Client: The target is a DUF4176 domain-containing protein from Erysipelotrichales: MLKEGTMVYFLMNGYVMSGQIMNVEGNEKEYTFSIEGYSGCEGPHVIYSNQIHYTVFLSQQEAEKYKDNPQMYLAAYC

The starting antibody Fv is: VH: QVQLQQPGSELVRPGASVKLSCKASGYTFKNTYMHWVKQRPGQGLEWIGNILYFDGKTNYNEKFKRKATLTVDTSSNTAYMELSSLTSEDSAVYFCTVFGLEYWGQGTSVTVSS VL: DVVMTQTPLSLPVSLGDQASISCRSSQSLLFIPGINLLHWYLQKPGQSPKLLIYKASNRHSGVPDRFSGSGSGTDFTLKISRVEAEDLGVYFCSQGLQKPVTFGGGTKLEIK

Structure prediction before any mutation:
Amino acid sequence: MLKEGTMVYFLMNGYVMSGQIMNVEGNEKEYTFSIEGYSGCEGPHVIYSNQIHYTVFLSQQEAEKYKDNPQMYLAAYC
Amino acid sequence: QVQLQQPGSELVRPGASVKLSCKASGYTFKNTYMHWVKQRPGQGLEWIGNILYFDGKTNYNEKFKRKATLTVDTSSNTAYMELSSLTSEDSAVYFCTVFGLEYWGQGTSVTVSS
Amino acid sequence: DVVMTQTPLSLPVSLGDQASISCRSSQSLLFIPGINLLHWYLQKPGQSPKLLIYKASNRHSGVPDRFSGSGSGTDFTLKISRVEAEDLGVYFCSQGLQKPVTFGGGTKLEIK
């Protein structure tokens, strides 16, 4: 379970963006959070823990592996 | 607290253009999209498009690509939509909305009157 | 475009009744396992839409627990367990999975 303030990385318009997580709610198996200063096109500003390694990444290097795969963009579904 | 301020109404003539504003406050803007939605009686809700504050890049519904132009002014945290070559079909309420359509402005009622 | 079909178009009820509204999409709205990008809104006369349910089954902040959403893939349902006067208005579903964002035609919840 990620802690509040953890830096996460995501793709927006071909750029790797970053932000700190906040509003962590839930348990070790299933939790939600938001990213400070971000709003995507996935509905309300709530990111599910199973989006980690799909649309939200734990390092810049991890996020950069998916720059050429637009289905992995957090904002791709607008 | 998220707030989206829109003027209440605009009266315009056919063939003219109108530029609608949406002044945003209460959140950090640079990594956010502003969306625009049209509502006419009998047509329901139609998504027009969005714009990313960071780089001004837009995504349009193809139906509105020749009708609407979206811009942002990051210094004033204001998004704009310009509607061109107005006809009676453009008479509608136009909403701005953020966070994947979570928070909505009050809407601007555009009336195109001959 | 993803076509969103709502039924019924009009739903007359008495206060205290259960109400059920259906939304069907022309394509699956499954984004990743367990997450469907299907949302429900209530619009009261003269107001902007208000988000009720996001990602099929999650109540937005401040939404009473008498509202529930269910479904997956292409078939989704909004239920109101005991209709109150403040619940009257037009309900819309939307999908946010594919551009353009599209909406159902609406369901007017009204008194018999």
């Amino acid at each position: 379970m990620l802690k509040e303030g953890t830096m996460v990385y995501f793709l927006m318009n071909g750029y790797v963006m970053s932000g700190q997580i906040m509003n962590v709610e839930g348990n070790e198996k299933e939790y939600t959070f938001s990213i400070e200063g971000y709003s995507g096109c996935e509905g309300p500003h709530v990111i599910y823990s199973n989006q980690i390694h799909y649309t939200v990444f734990l390092s810049q290097q991890e996020a950069e592996k998916y720059k050429d795969n637009p289905q992995m963009y957090l904002a791709a579904y607008c | 607290q998220v707030q989206l301020q829109q003027p209440g109404s605009e009266l315009v003539r056919p063939g003219a253009s109108v530029k609608l504003s949406c002044k945003a406050s209460g959140y950090t803007f640079k990594n956010t999209y502003m969306h625009w939605v049209k509502q006419r009686p009998g047509q329901g809700l139609e998504w027009i498009g969005n714009i990313l504050y960071f780089d001004g890049k837009t995504n349009y519904n193809e139906k509105f690509k020749r009708k609407a132009t979206l811009t942002v002014d990051t210094s004033s945290n204001t998004a704009y939509m310009e509607l061109s070559s107005l006809t009676s079909e453009d008479s509608a309420v136009y909403f701005c909305t953020v966070f994947g359509l979570e928070y909505w402005g009050q809407g601007t009622s555009v009336t195109v009157s001959s | 475009d993803v076509v969103m079909t709502q039924t019924p178009l009009s739903l007359p009820v008495s206060l205290g009744d259960q109400a059920s509204i259906s939304c069907r999409s022309s394509q699956s709205l499954l984004f990743i396992p367990g997450i469907n990008l299907l949302h429900w809104y209530l619009q009261k006369p003269g107001q902007s839409p208000k988000l009720l349910i996001y990602k099929a089954s999650n109540r937005h902040s401040g939404v009473p627990d008498r509202f529930s959403g269910s479904g997956s893939g292409t078939d989704f349902t909004l239920k109101i367990s005991r209709v109150e006067a403040e619940d009257l208005g037009v309900y819309f579903c939307s999908q946010g999975l594919q551009k353009p964002v599209t909406f159902g035609g609406g369901t007017k919840l009204e008194i018999k």

Consultant: Every structure and outcome here comes from computational prediction, with nothing measured in a lab.

Client: Numbering sequentially along each chain, with HC for heavy and LC for light, what does HC F99N do?

Consultant: It ranks lower, so the starting design stays. HC Phe99, in CDR-H3, rests against target Ser39, and with asparagine there is no reliable placement of the antibody. The small polar side chain probably cannot replace the ring's packing.

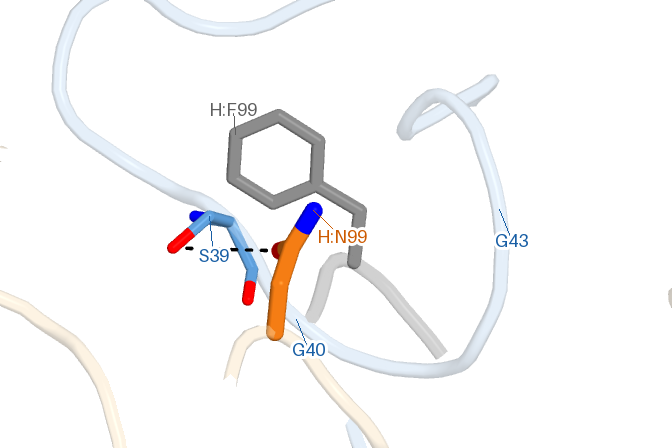
HC F99N beside target Ser39, Gly40 and Gly43, with the old side chain gray, the new one orange and target residues blue. In every panel, a dashed line is a polar contact in that particular model; the discussion ignores those that don't recur across predictions.

Client: What about HC N31G + HC F54N?

Consultant: This pair also ranks lower and is dropped. HC Asn31 touches target Tyr38 and shares a backbone hydrogen bond with target Ser39, while HC Phe54 has no consistent partner. The variant's pose is uncertain. Glycine may cost packing and loosen the loop, but neither mutation is tested alone.

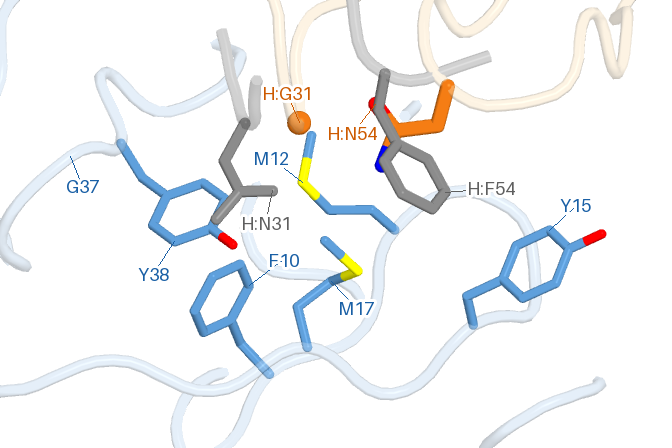
HC N31G + HC F54N near target Phe10, Tyr15, Met17 and Tyr38.

Client: How does HC Y33V + LC K99W fare?

Consultant: It ranks higher and becomes the best design so far. HC Tyr33 contacts target Met12 and Ala75 and hydrogen-bonds to target Asn13, whereas valine only grazes that methionine. LC Lys99 lies against target Cys78, and tryptophan meets target Ala76 instead. The antibody also shifts, bringing LC Phe31 onto target Gln51 and Tyr54 while giving up some hydrogen bonds. The benefit could come from either side chain or the new seating.

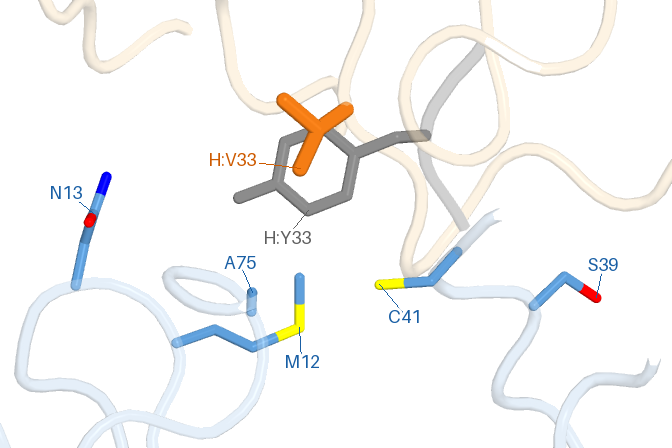
HC Y33V with target Met12, Asn13 and Ala75.

Client: And LC F31I on that background?

Consultant: That ranks far lower and is discarded. LC Phe31, in CDR-L1, nestles among target Gln51, Tyr54, Thr55 and Tyr77. Isoleucine leaves no dependable pose, suggesting that this patch needs a broad, flat ring as well as hydrophobicity.

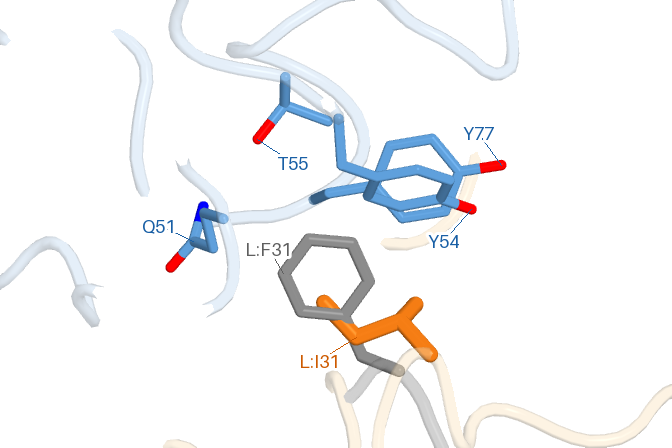
LC F31I among target Gln51, Tyr54, Thr55 and Tyr77.

Client: What happens with HC D55L + HC K57F?

Consultant: The design ranks higher, and both CDR-H2 mutations are kept. HC Asp55 hardly reaches target Tyr15, but leucine presses against it and target Met17. HC Phe57 loses the lysine's hydrogen bond to the backbone of target Asn13, yet still touches that residue and adds target Tyr15. Together they plausibly cover this largely nonpolar patch better than charged side chains do.

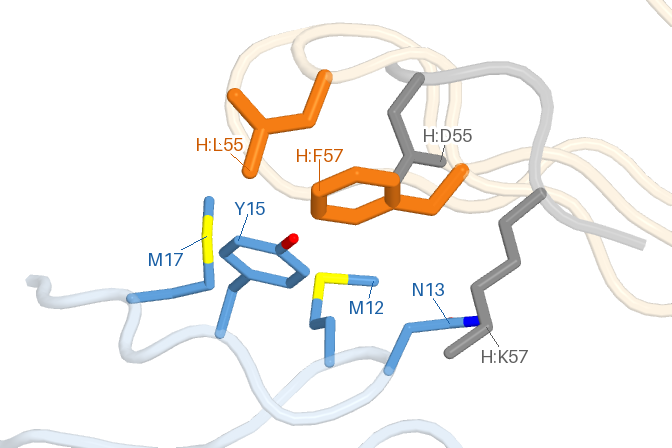
HC D55L + HC K57F facing target Asn13, Tyr15 and Met17.

Client: Where does HC N31Y + HC V33K land?

Consultant: Far lower in rank, so neither is kept. HC Tyr31 retains the asparagine's contacts and spreads onto target Met12 and Met17. HC Lys33 reaches further than valine, contacting target Met12 and Cys78 and hydrogen-bonding to target Asn13. Packing is lost elsewhere, including LC Phe31 against target Tyr54. Burying a charge beside methionine may be costly, though the tyrosine could also contribute.

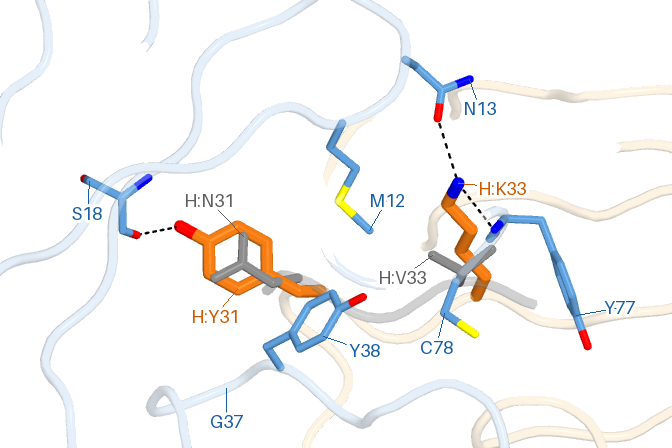
HC N31Y + HC V33K with target Met12, Asn13, Tyr38 and Cys78.

Client: What about HC T28N + HC N31F?

Consultant: This ranks higher, giving a new best design so far. HC position 28 only brushes target Gly37 before and after. HC Phe31 gives up the asparagine's hydrogen bond to target Ser18 but keeps a backbone bond to target Gly37. Its packing extends from target Phe10 and Tyr38 to Met12, Met17 and Gly37. A ring filling that hydrophobic hollow is the likeliest explanation, although the trial does not isolate it and CDR-H3 contacts also rearrange.

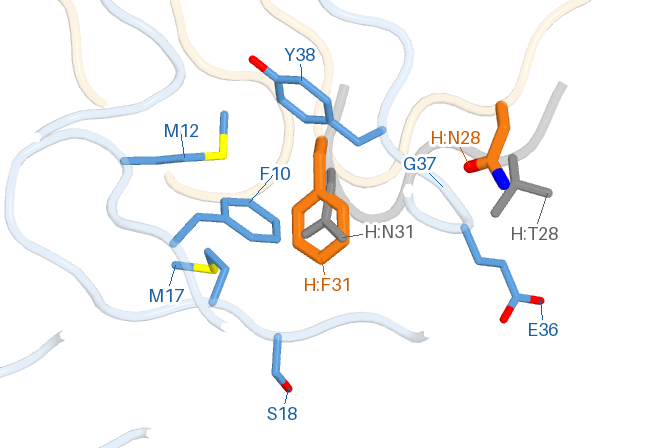
HC T28N + HC N31F with target Phe10, Met12, Met17, Gly37 and Tyr38.

Client: How about HC L101F + LC L37Y?

Consultant: The pair ranks far lower, and both leucines stay. HC Leu101 makes a backbone hydrogen bond to target Glu42, while phenylalanine instead contacts target Cys78. LC Leu37 touches target Tyr77 and Cys78, and tyrosine keeps only the former. Other CDR-H3 hydrogen bonds disappear, so the added bulk may unsettle the loop despite some new LC contacts.

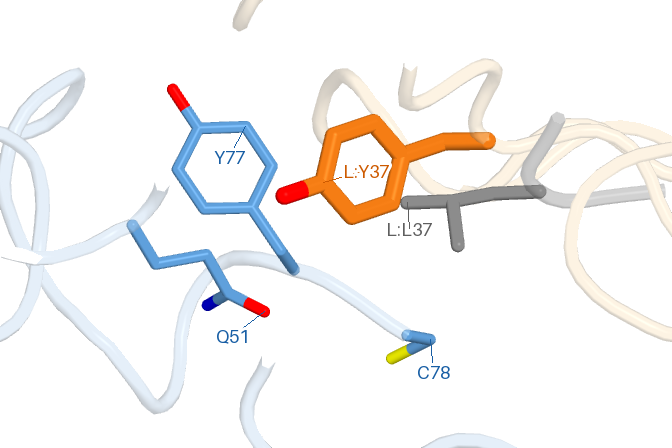
LC L37Y near target Gln51, Tyr77 and Cys78.

Client: What does HC F54W do?

Consultant: The ranking is essentially unchanged, so phenylalanine stays. HC Phe54 has no lasting target contact, and tryptophan merely skims target Met17, apparently too little to matter.

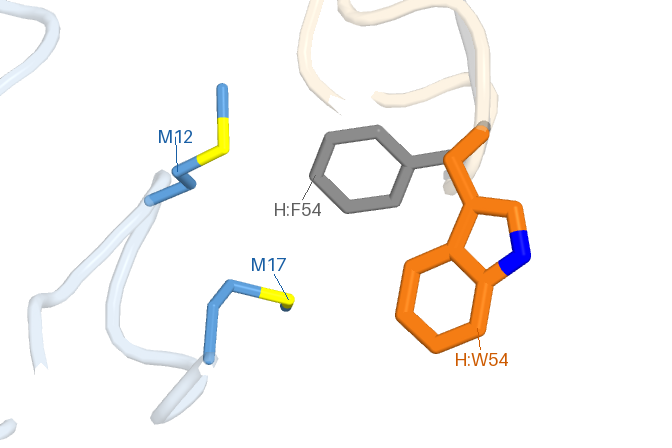
HC F54W near target Met12 and Met17.

Client: And HC F57E?

Consultant: It ranks higher and is carried forward. Like the phenylalanine, HC Glu57 lies along target Asn13 and Tyr15, but it adds a hydrogen bond to that tyrosine. Its carbon stem seems to supply enough packing while its carboxylate provides a polar partner.

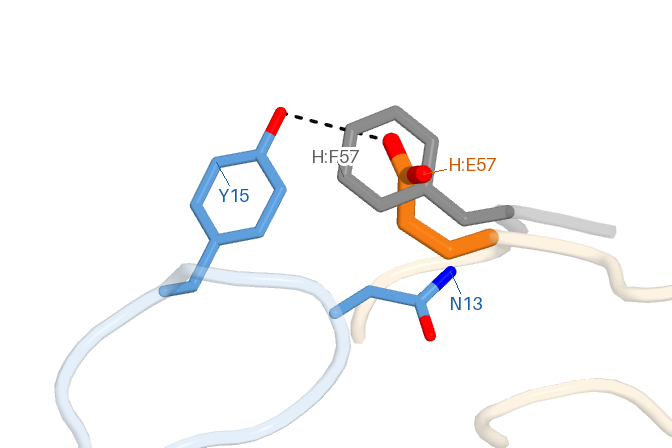
HC F57E beside target Asn13 and Tyr15.

Client: What comes of LC Y54M?

Consultant: A far lower rank, so the tyrosine stays. Although a framework residue, LC Tyr54 covers target Glu42, Gly43 and Pro44. With methionine, the complex has no trustworthy arrangement. Aromatic rings sit well against glycine and proline, which a flexible chain may struggle to imitate.

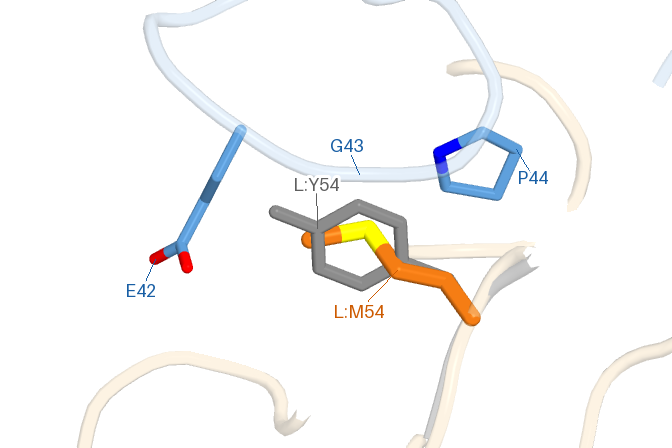
LC Y54M, with the variant overlaid on the earlier design's pose, beside target Glu42, Gly43 and Pro44.

Client: How does HC E57K + LC H60Q compare?

Consultant: It ranks far lower and is set aside. HC Lys57 keeps the glutamate's partners, including a hydrogen bond to target Tyr15. LC His60 leans on target Glu42, whereas glutamine scarcely reaches target Gly43, and the backbone bond between LC Gly96 and target Cys78 is lost. Either those losses or the charge reversal could be responsible.

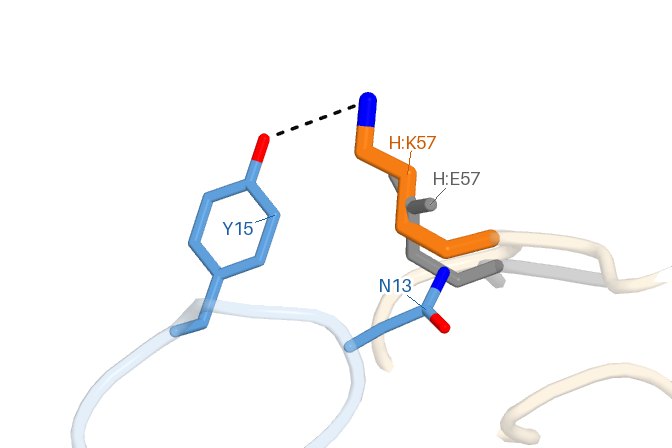
HC E57K beside target Asn13 and Tyr15.

Client: What about HC E102Q?

Consultant: It ranks about level and is not adopted. HC Glu102 touches target Pro44 but sits near the like-charged target Glu42. Glutamine removes that repulsion, contacts target Glu42 and hydrogen-bonds to the backbone of target Gly43. Bonds elsewhere come and go, and the contacts do not clearly explain the lack of gain.

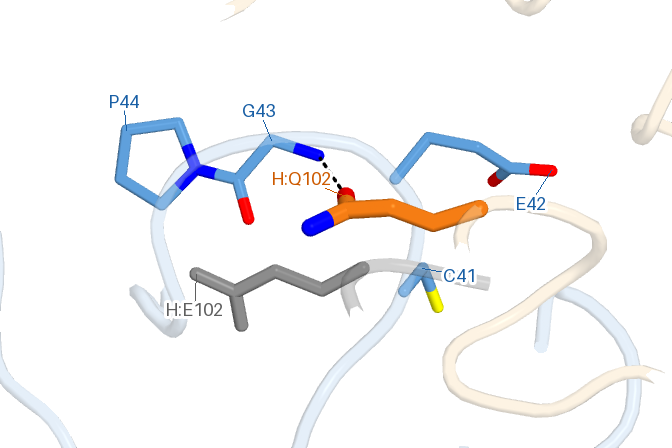
HC E102Q with target Glu42, Gly43 and Pro44.

Client: And HC N28Q + LC Y54K?

Consultant: That combination ranks far lower and is dropped. HC Asn28 now rests on target Gly37, and LC Tyr54 on target Glu42 through Pro44. Neither replacement holds a stable contact. The methionine trial points to the missing ring as the likely cause, without clearing the HC mutation.

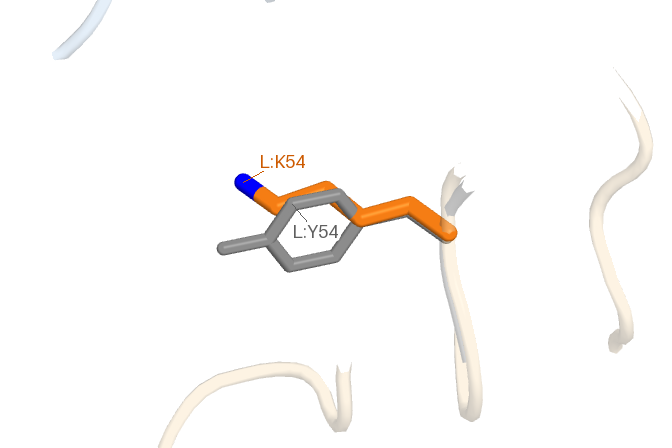
LC Y54K, with the old binder overlaid on the new pose and no target residue close enough to draw.

Client: What happens with HC L55Y + LC R59G?

Consultant: It ranks far lower, leaving the best design so far unchanged. HC Leu55 spans target Tyr15 and Met17, while tyrosine touches only the methionine. LC Arg59 has a glancing contact with target Glu42 that glycine lacks. A poorly fitting ring or a looser CDR-L2 could account for it.

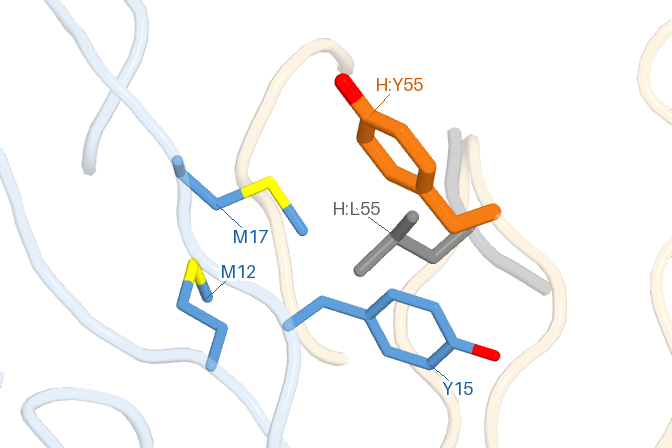
HC L55Y near target Met12, Tyr15 and Met17.

Client: Which design is best overall?

Consultant: The one carrying HC T28N + N31F + Y33V + D55L + K57E and LC K99W. It ranks far higher than the start, with a confidently predicted interface: VH: QVQLQQPGSELVRPGASVKLSCKASGYNFKFTVMHWVKQRPGQGLEWIGNILYFLGETNYNEKFKRKATLTVDTSSNTAYMELSSLTSEDSAVYFCTVFGLEYWGQGTSVTVSS VL: DVVMTQTPLSLPVSLGDQASISCRSSQSLLFIPGINLLHWYLQKPGQSPKLLIYKASNRHSGVPDRFSGSGSGTDFTLKISRVEAEDLGVYFCSQGLQWPVTFGGGTKLEIK

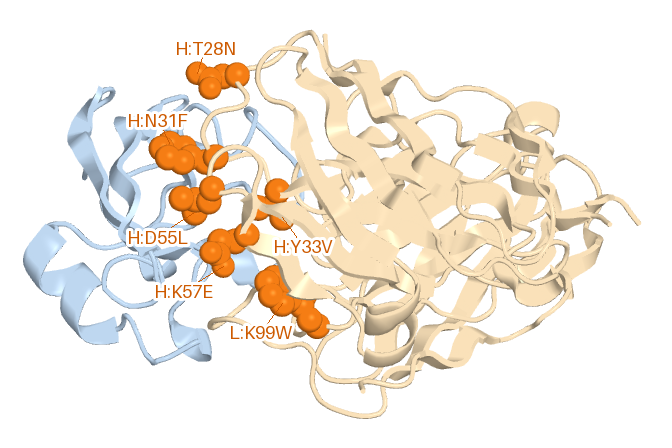
The whole final complex, with the target pale blue, the binder pale orange and side chains that differ from the start as orange spheres.

Client: So what does this target want from a binder?

Consultant: The predictions favor aromatic rings at three sites: HC Phe31 among target Phe10, Met12, Met17 and Tyr38; LC Phe31 against target Tyr54 and Tyr77; and LC Tyr54 over target Gly43 and Pro44. They also favor keeping HC Phe99 by target Ser39. Around target Tyr15, they prefer an aliphatic HC Leu55 and a hydrogen-bonding HC Glu57. A small HC Val33 and a large LC Trp99 suit the modelled pose, though these, like HC Phe31 and Leu55, are supported only by paired mutations.

They disfavor the nonaromatic replacements tried at LC 31, LC 54 and HC 99. With less certainty, they argue against lysine at HC 33 or 57 and bulky rings at HC 55, HC 101 or LC 37.